User: The target is a GNAT family N-acetyltransferase from Prevotellaceae.

Target sequence: MHEPIIFEATEANIEYLESINMLLPQLSQSAQPMTIEALNAIITSPDTHLLLLEADGKIVGMCTLAVYYAPTGSKAWIEDVVVDNSMRGKKLGRLLIEHAIEAARKYSPCTLMLTSRPARVAANALYQSVGFEPKTTNVYRLKV

Starting antibody Fv, numbered sequentially along each chain: VH: QVQLQESGPGLVKPSETLSLTCTVSGFSVALYAGHWVRQAPGKGLEWLGVILFGGVTKYNTPFTSRLTISVDTSKNQFSLKLSSVTAADTAVYYCARLRRDAFGHWGQGTLVTVSS VL: EIVLTQSPDFQSVTPKEKVTITCRASQSVGRELHWYQQKPDQSPKLLIKHASHLMSGIPSRFSGSGSGTDFTLTINSLEAEDAATYYCQQGKRKPLTFGQGTKLEIK

The two are predicted to dock like this:
């Protein structure tokens, strides 16, 4: 058996699309299915990195690193971290986050951020164990 | 099983357009990307470009003004056109499938000679 | 553009010897570095993906290692059929690039 592989998606194809669509409901019950047009937009966007996790020949996890620039410096966020329910408990979430951190280093110096609900105790422990600090601030949302 | 096969003229005159077609089986060119790679005689491999799912193309920098990659989904083919060729464009041309960032499937290759 | 530099360009080797080929990237490619074998008049054949993942059907005498910028392909006990040119390729960023190649010949 070979080690799990994490790679950045550089091309859209039906295999990735179907795998993402199996993962999205596990991230959010209300998630709309990904379209091929939306997947292409992600993959072709500058400074956006869709990371995919392969185990046993199947795509079983993903996350997205997004980098953007402001006068206060380069900023990066990790979004949409998910590992397939059947593959949880094998430290694959940690592997994904470690790869996202490494991918962000090419933009150094930059501030790397993510959000996580307080109820996600295991995820919050993971993020701190790899070096994230909890930050006390308000997050405001407006639908436009 | 995935198979790719290049076809087209083996001899092209300088300043004309090199035109090749890759015929594909085992996957749909409507759903997957198609890549072109070439190899000049005695030289290494050079990535030329790709047509992505959805029709978006990306070309290696030296070829951006001369290269066109297109797809014909009804025939399950993708094609390469390289304009204004010179002797430096003499090479074996491969079509290939990238999966997990590596080229696991290659066509047999076709030699194109650019000569008067 | 990410330049890949292989070493050596050419090596003449005796059967059963250990052979090491290196690939150095001008920028980090993480583990998205792949190795191919190409015999005369044949298409390249993928040996190893993602630095160390041996492809199905490839003999276990082949192995790969490395991450970031420095990568190695090892043939532990060379066989006559291994005479070929070997290429590394990075899949991290377009344009996709290949190393210049390492030609192995059998003495």
């Amino acid at each position: 058996m070979h080690e799990p592989i994490i790679f950045e998606a550089t091309e859209a194809n039906i295999e990735y699309l179907e795998s993402i669509n199996m993962l999205l409901p596990q991230l959010s019950q209300s998630a709309q299915p990904m379209t091929i047009e939306a997947l292409n937009a992600i993959i072709t966007s500058p400074d956006t990195h869709l990371l995919l996790l392969e185990a046993d020949g199947k795509i079983v996890g993903m996350c997205t690193l997004a980098v953007y620039y402001a006068p206060t410096g380069s900023k990066a966020w990790i979004e949409d971290v998910v590992v397939d329910n059947s593959m949880r408990g094998k430290k694959l979430g940690r592997l994904l986050i470690e790869h996202a951190i490494e991918a962000a280093r090419k933009y150094s110096p930059c501030t790397l951020m993510l959000t996580s609900r307080p109820a996600r105790v295991a995820a919050n422990a993971l993020y701190q164990s790899v070096g994230f600090e909890p930050k006390t601030t308000n997050v405001y949302r407006l639908k436009v | 099983q995935v198979q790719l096969q290049e076809s087209g003229p083996g001899l092209v005159k300088p300043s004309e357009t090199l035109s090749l077609t890759c015929t594909v089986s085992g996957f749909s060119v409507a759903l997957y990307a198609g890549h072109w790679v070439r190899q000049a005689p005695g030289k290494g491999l050079e990535w030329l470009g790709v047509i992505l799912f959805g029709g978006v193309t990306k070309y290696n920098t030296p070829f951006t003004s001369r290269l066109t990659i297109s797809v014909d989904t009804s025939k399950n083919q993708f094609s390469l056109k390289l304009s204004s060729v010179t002797a430096a464009d003499t090479a074996v041309y491969y079509c290939a499938r990238l999966r997990r960032d590596a080229f696991g499937h290659w066509g047999q290759g076709t030699l194109v000679t650019v000569s008067s | 553009e990410i330049v890949l530099t292989q070493s050596p360009d050419f090596q003449s080797v005796t059967p059963k010897e250990k052979v090491t080929i290196t690939c150095r990237a001008s920028q980090s490619v993480g583990r998205e570095l792949h190795w191919y074998q190409q015999k005369p008049d044949q298409s390249p054949k993928l040996l190893i993906k993602h630095a160390s993942h041996l492809m199905s059907g490839i003999p276990s005498r082949f192995s790969g290692s490395g991450s970031g910028t420095d990568f190695t392909l090892t043939i532990n006990s060379l066989e006559a059929e291994d005479a070929a040119t070997y290429y590394c390729q990075q899949g991290k960023r377009k344009p996709l690039t290949f190393g210049q190649g390492t030609k192995l010949e059998i003495k």

Reply: All structures here are predicted, and each binding outcome is computed from them rather than measured.

User: What does light-chain R93E do?

Reply: Predicted affinity is essentially unchanged. Light-chain Arg93 in CDR-L3 puts a positive charge near the target's Lys106. Glutamate removes that pairing of like charges but only grazes the lysine, forming no salt bridge. The starting design remains the reference.

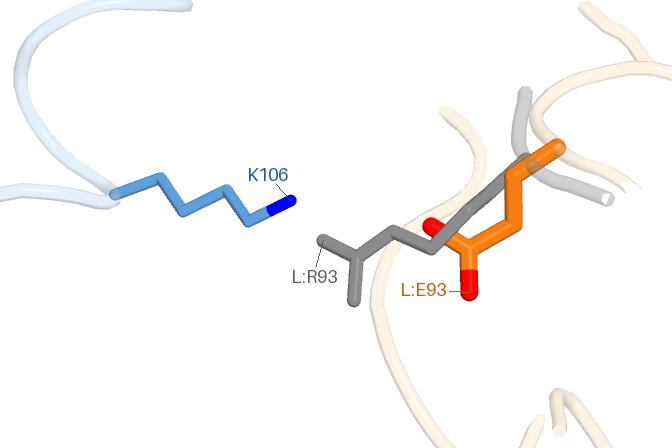
Light-chain R93E beside target Lys106, with the old side chain in gray, the new one in orange and the target in blue. In every panel, a dashed line is a polar contact in that particular model; the text follows the consensus of the predictions, so the two can differ.

User: What about heavy-chain D101N?

Reply: This mutation is predicted to strengthen binding greatly. Heavy-chain Asp101 in CDR-H3 hydrogen-bonds to target Thr10. Asparagine keeps that bond and adds one to the backbone of target Glu8, although heavy-chain Ala33 loses contact with target Glu11. The likely advantage is that an amide, unlike a carboxylate of similar size, can donate a hydrogen bond to a backbone carbonyl. This variant becomes the reference.

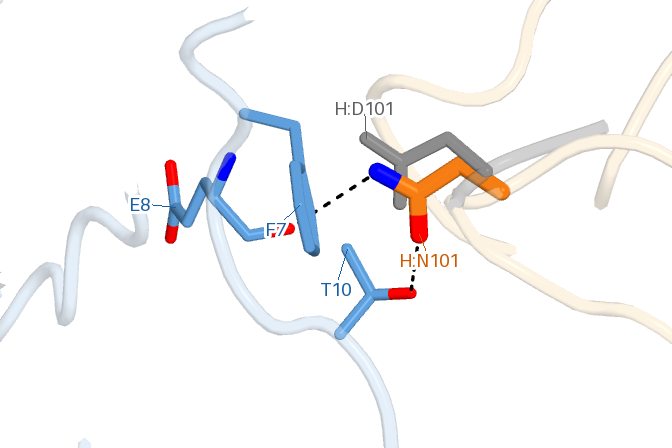
Heavy-chain D101N with target Phe7, Glu8 and Thr10.

User: And heavy-chain N101L, at the same position?

Reply: Predicted affinity is far lower. The variant cannot be placed reliably on the target, so its contacts are unknown. A leucine side chain cannot make asparagine's hydrogen bonds to target Glu8 and Thr10, which plausibly explains the drop. The reference keeps asparagine.

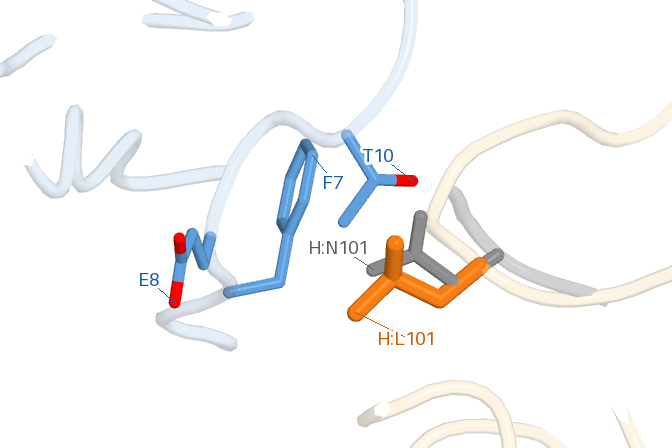
Heavy-chain N101L with target Phe7, Glu8 and Thr10.

User: How does light-chain H53S fare?

Reply: It leaves predicted binding about the same. Light-chain His53 in CDR-L2 rests against target Ile5, which the smaller serine hardly reaches. That packing seems to contribute little, and the reference stays as it is.

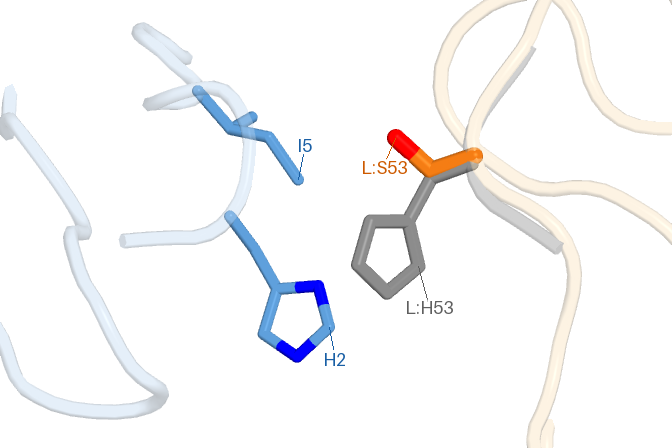
Light-chain H53S near target His2 and Ile5.

User: What happens with light-chain K94I?

Reply: It is predicted to weaken binding. In the reference, light-chain Lys94 in CDR-L3 hydrogen-bonds to the backbone of target Thr10, whereas isoleucine makes no lasting contact. Elsewhere, heavy-chain Tyr32 gains contact with target Glu15, and heavy-chain Phe53 loses contact with target Ala12. Lysine's reach and polar tip probably matter here, and it is retained.

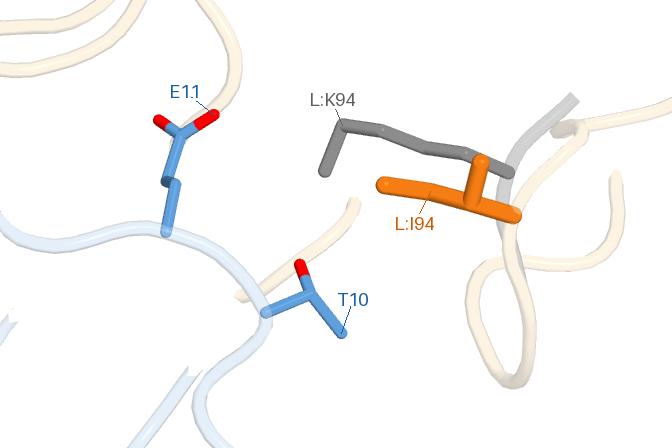
Light-chain K94I with target Thr10 and Glu11.

User: What is the effect of heavy-chain F53V?

Reply: Predicted affinity is much higher. Heavy-chain Phe53 in CDR-H2 lies against target Ala12, Asn13 and Ile36. Valine keeps only the Ile36 packing, along with the hydrogen bond from its own backbone to target Asn40. Meanwhile, heavy-chain Arg100 gains a hydrogen bond to the backbone of target Gly57. A compact side chain may let the loops settle better, even though it touches less of the target. This variant is the new reference.

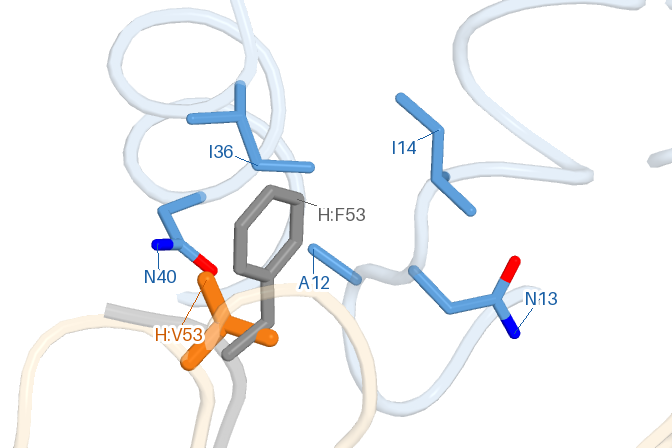
Heavy-chain F53V among target Ala12, Asn13, Ile14, Ile36 and Asn40.

User: What about heavy-chain Y32R + heavy-chain R100L + light-chain E32R?

Reply: Together they are predicted to weaken binding severely. In the reference, heavy-chain Tyr32 in CDR-H1 covers target Asn13 and Ile14, while light-chain Glu32 in CDR-L1 only brushes target Phe7 and Glu8. Heavy-chain Arg100 in CDR-H3 lies against target Phe7, Glu54 and Ile59, forms salt bridges with Glu15 and Glu54, and hydrogen-bonds with Tyr16 and Gly57.

The variant yields no trustworthy bound structure. Losing the tyrosine's packing or the arginine's network could contribute, but no single mutation can be blamed. None is kept.

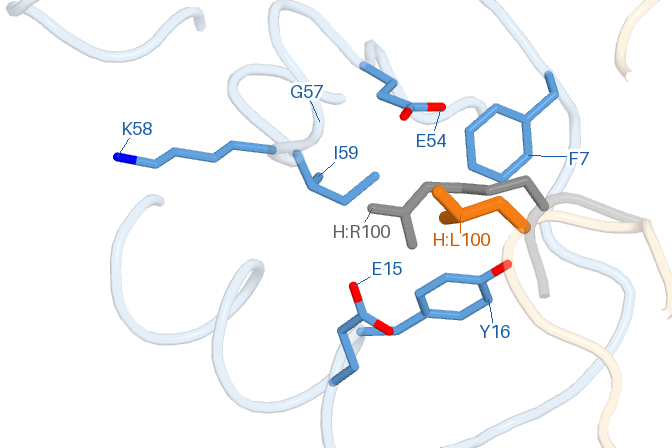
Heavy-chain R100L with target residues including Phe7, Glu15, Glu54 and Ile59.

User: What does heavy-chain G54Y do?

Reply: Predicted affinity holds steady. Heavy-chain Gly54 in CDR-H2 has only marginal contact with target Asn40. Tyrosine reaches target Glu37, but the backbone of heavy-chain Val53 loses its hydrogen bond to target Asn40. The gain and loss may cancel, and the reference keeps glycine.

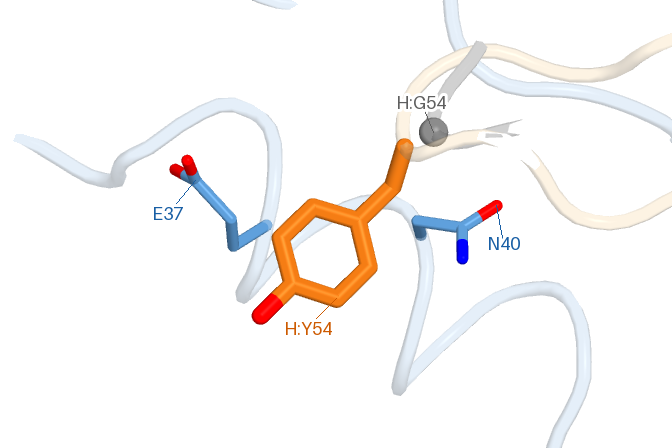
Heavy-chain G54Y near target Glu37 and Asn40.

User: And heavy-chain Y32G?

Reply: Binding is predicted to weaken. The ring of heavy-chain Tyr32 sits against target Asn13 and Ile14, while glycine leaves only faint contact with target Ala12 and Asn13. Lost packing is the likely cause, perhaps together with a more flexible loop. Tyrosine stays.

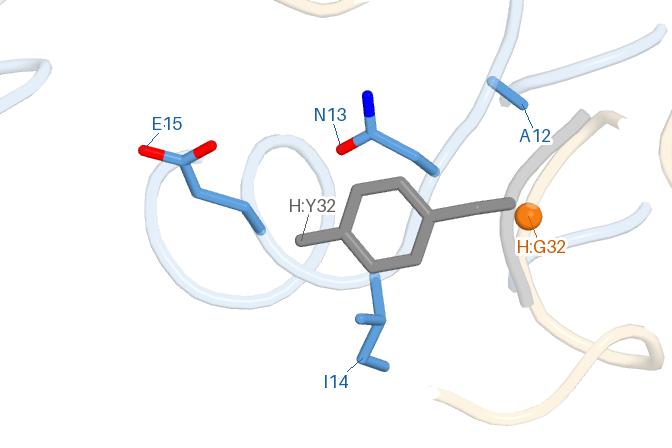
Heavy-chain Y32G with target Ala12, Asn13, Ile14 and Glu15.

User: How does heavy-chain L52N + heavy-chain R99D + light-chain E32D compare?

Reply: Predicted affinity is higher. In the heavy chain, Leu52 of CDR-H2 leans on target Glu11, whereas asparagine only skims target Glu11 and Asn40. Heavy-chain Arg99 in CDR-H3 forms a salt bridge with target Glu15, and aspartate instead puts a negative charge beside that glutamate. Light-chain Asp32 gives up the faint contact with target Phe7 and Glu8.

Heavy-chain Ala33 does regain its packing against target Glu11, but the contacts otherwise look poorer and do not explain the result. All three mutations enter the reference, with no way to credit any one.

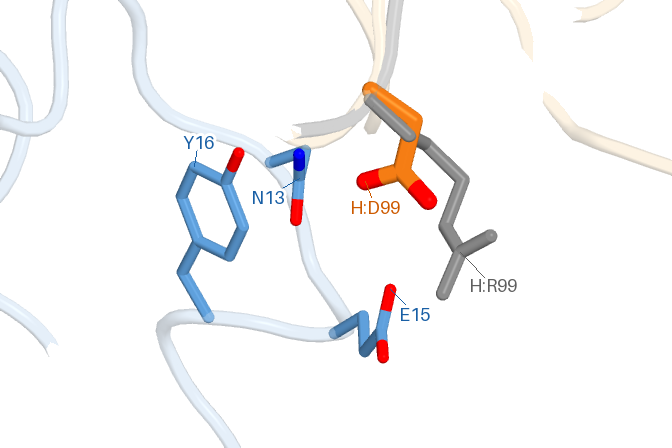
Heavy-chain R99D near target Asn13, Glu15 and Tyr16.

User: What about heavy-chain V53L + heavy-chain D99M + light-chain H53S?

Reply: This combination lowers predicted affinity. Heavy-chain Leu53 keeps valine's contacts with target Ile36 and Asn40 and adds Ala12. Heavy-chain Met99 removes the like charge near target Glu15 but makes only glancing contact there. Light-chain Ser53 loses histidine's packing against target His2 and Ile5, and heavy-chain Asn101 no longer packs against target Thr10.

Light-chain H53S is neutral alone in an earlier reference, which casts suspicion on the heavy-chain mutations without separating them. The reference is unchanged.

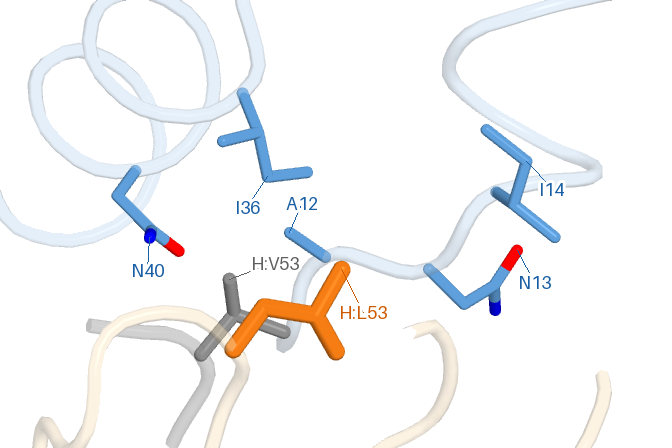
Heavy-chain V53L among target Ala12, Asn13, Ile14, Ile36 and Asn40.

User: What happens with heavy-chain R100Y?

Reply: Predicted binding is comparable to the reference. Like arginine, tyrosine lies against target Phe7, Glu54 and Ile59 and hydrogen-bonds with Tyr16 and Gly57. The salt bridges go, but it packs against and hydrogen-bonds to target Glu15. Light-chain Lys49 also loses its salt bridge to target Glu54, and heavy-chain Asn101 its packing against target Thr10. A large side chain with a polar tip appears sufficient here, even without a charge. The reference retains arginine.

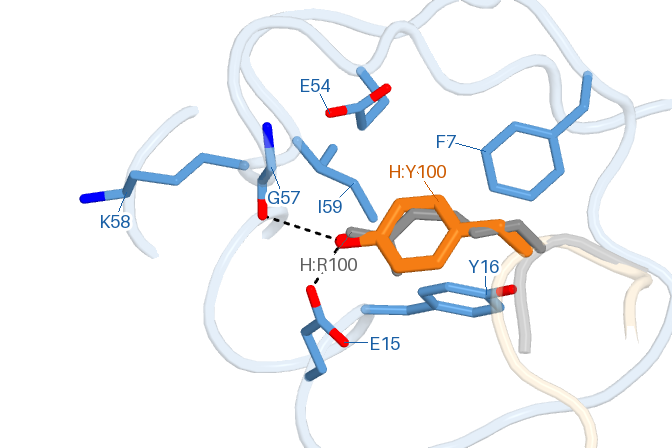
Heavy-chain R100Y with target residues including Phe7, Glu15, Tyr16, Glu54, Gly57 and Ile59.

User: And light-chain R93Y?

Reply: No real change in affinity is predicted. Tyrosine removes the positive charge near target Lys106 but scarcely meets that residue, and light-chain Lys94 loses a salt bridge to target Glu11. With glutamate also neutral, light-chain position 93 looks tolerant. Arginine stays.

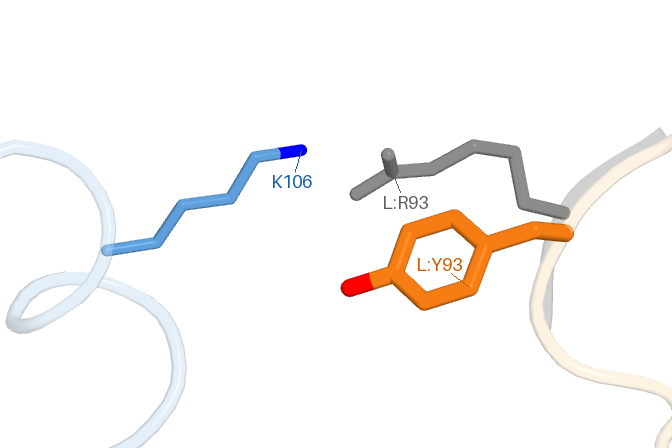
Light-chain R93Y beside target Lys106.

User: What does heavy-chain N52F do?

Reply: Predicted affinity stays level. Phenylalanine presses against target Glu11, which asparagine only skims. Around target Thr10, light-chain Lys94 gains a hydrogen bond while heavy-chain Asn101 loses packing. The extra bulk brings no evident net benefit, so it is not carried forward.

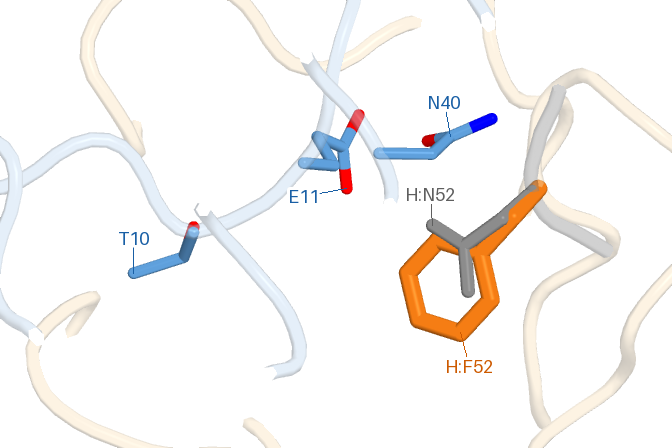
Heavy-chain N52F with target Thr10, Glu11 and Asn40.

User: How does heavy-chain L31Y fare?

Reply: The mutation is predicted to be neutral for binding. At this CDR-H1 position, both leucine and tyrosine rest on target Ile14 and make a backbone-to-backbone hydrogen bond with it. That bond needs no particular side chain, and either residue apparently supplies enough nonpolar surface. The reference keeps leucine.

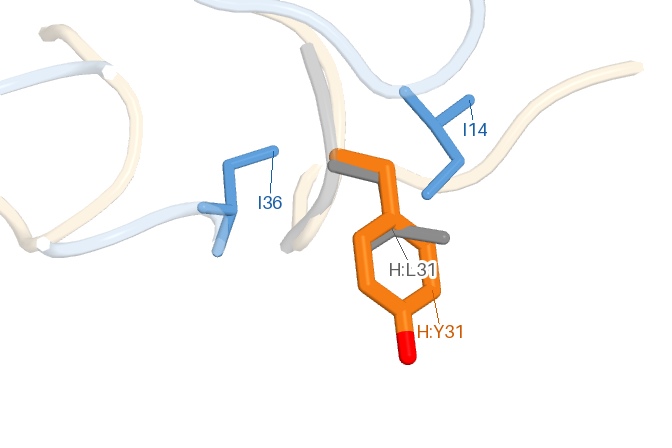
Heavy-chain L31Y near target Ile14 and Ile36.

User: What about light-chain L54Y?

Reply: Predicted affinity is much the same. Light-chain Leu54 in CDR-L2 hardly reaches target His2, while the longer tyrosine packs against it. Extra contact at this end of the target chain seems to be worth little, and the mutation is not kept.

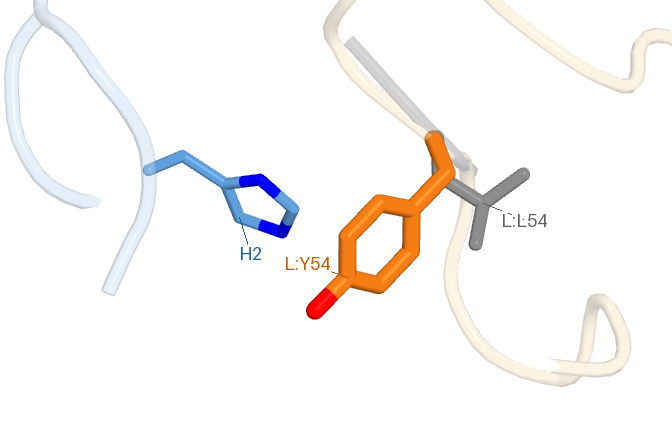
Light-chain L54Y beside target His2.

User: What is the effect of heavy-chain N101S?

Reply: It is predicted to weaken binding. Heavy-chain Asn101 hydrogen-bonds to the target's Glu8 backbone and to Thr10, and also packs against that threonine. Serine only brushes target Phe7 and Glu8. Although polar, it is probably too short to span the same partners, so asparagine stays.

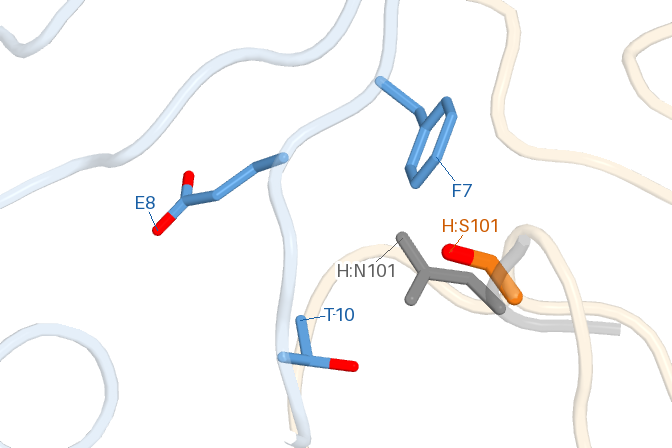
Heavy-chain N101S with target Phe7, Glu8 and Thr10.

User: Which design is best overall, and what does this target want from a binder?

Reply: The best is the current reference, carrying heavy-chain L52N + F53V + R99D + D101N and light-chain E32D. Its predicted affinity is far higher than the starting design's, and its interface is modelled with confidence.

Final sequence: VH: QVQLQESGPGLVKPSETLSLTCTVSGFSVALYAGHWVRQAPGKGLEWLGVINVGGVTKYNTPFTSRLTISVDTSKNQFSLKLSSVTAADTAVYYCARLDRNAFGHWGQGTLVTVSS VL: EIVLTQSPDFQSVTPKEKVTITCRASQSVGRDLHWYQQKPDQSPKLLIKHASHLMSGIPSRFSGSGSGTDFTLTINSLEAEDAATYYCQQGKRKPLTFGQGTKLEIK

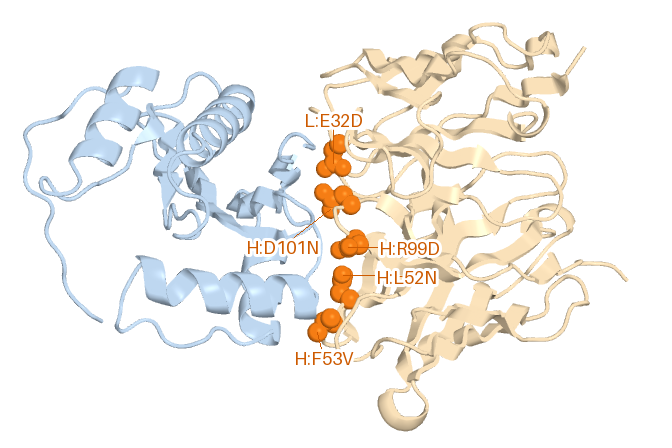
The whole final complex, with the target in pale blue, the binder in pale orange and the side chains that differ from the start as orange spheres.

The predictions most clearly favor asparagine at heavy-chain position 101, where its amide links the target's Glu8 backbone and Thr10. They also favor compact valine over phenylalanine at heavy-chain position 53, against target Ile36. Heavy-chain Tyr32 is worth keeping for its packing against target Asn13 and Ile14, as is light-chain Lys94 for its polar contacts with target Thr10 and Glu11. Heavy-chain position 100 suits a large side chain with a polar tip, arginine or tyrosine, spanning target Phe7, Glu15, Glu54 and Ile59. Heavy-chain Asn52 and Asp99 and light-chain Asp32 are supported only as a set.

The predictions argue against aspartate, serine or leucine at heavy-chain position 101, glycine at heavy-chain position 32 and isoleucine at light-chain position 94. They show no reward for removing the like charge at light-chain position 93, or for adding aromatic rings at heavy-chain positions 31, 52 and 54 or light-chain position 54. Overall, they favor well-placed hydrogen bonds and side chains sized to their sites over added bulk or simple charge matching.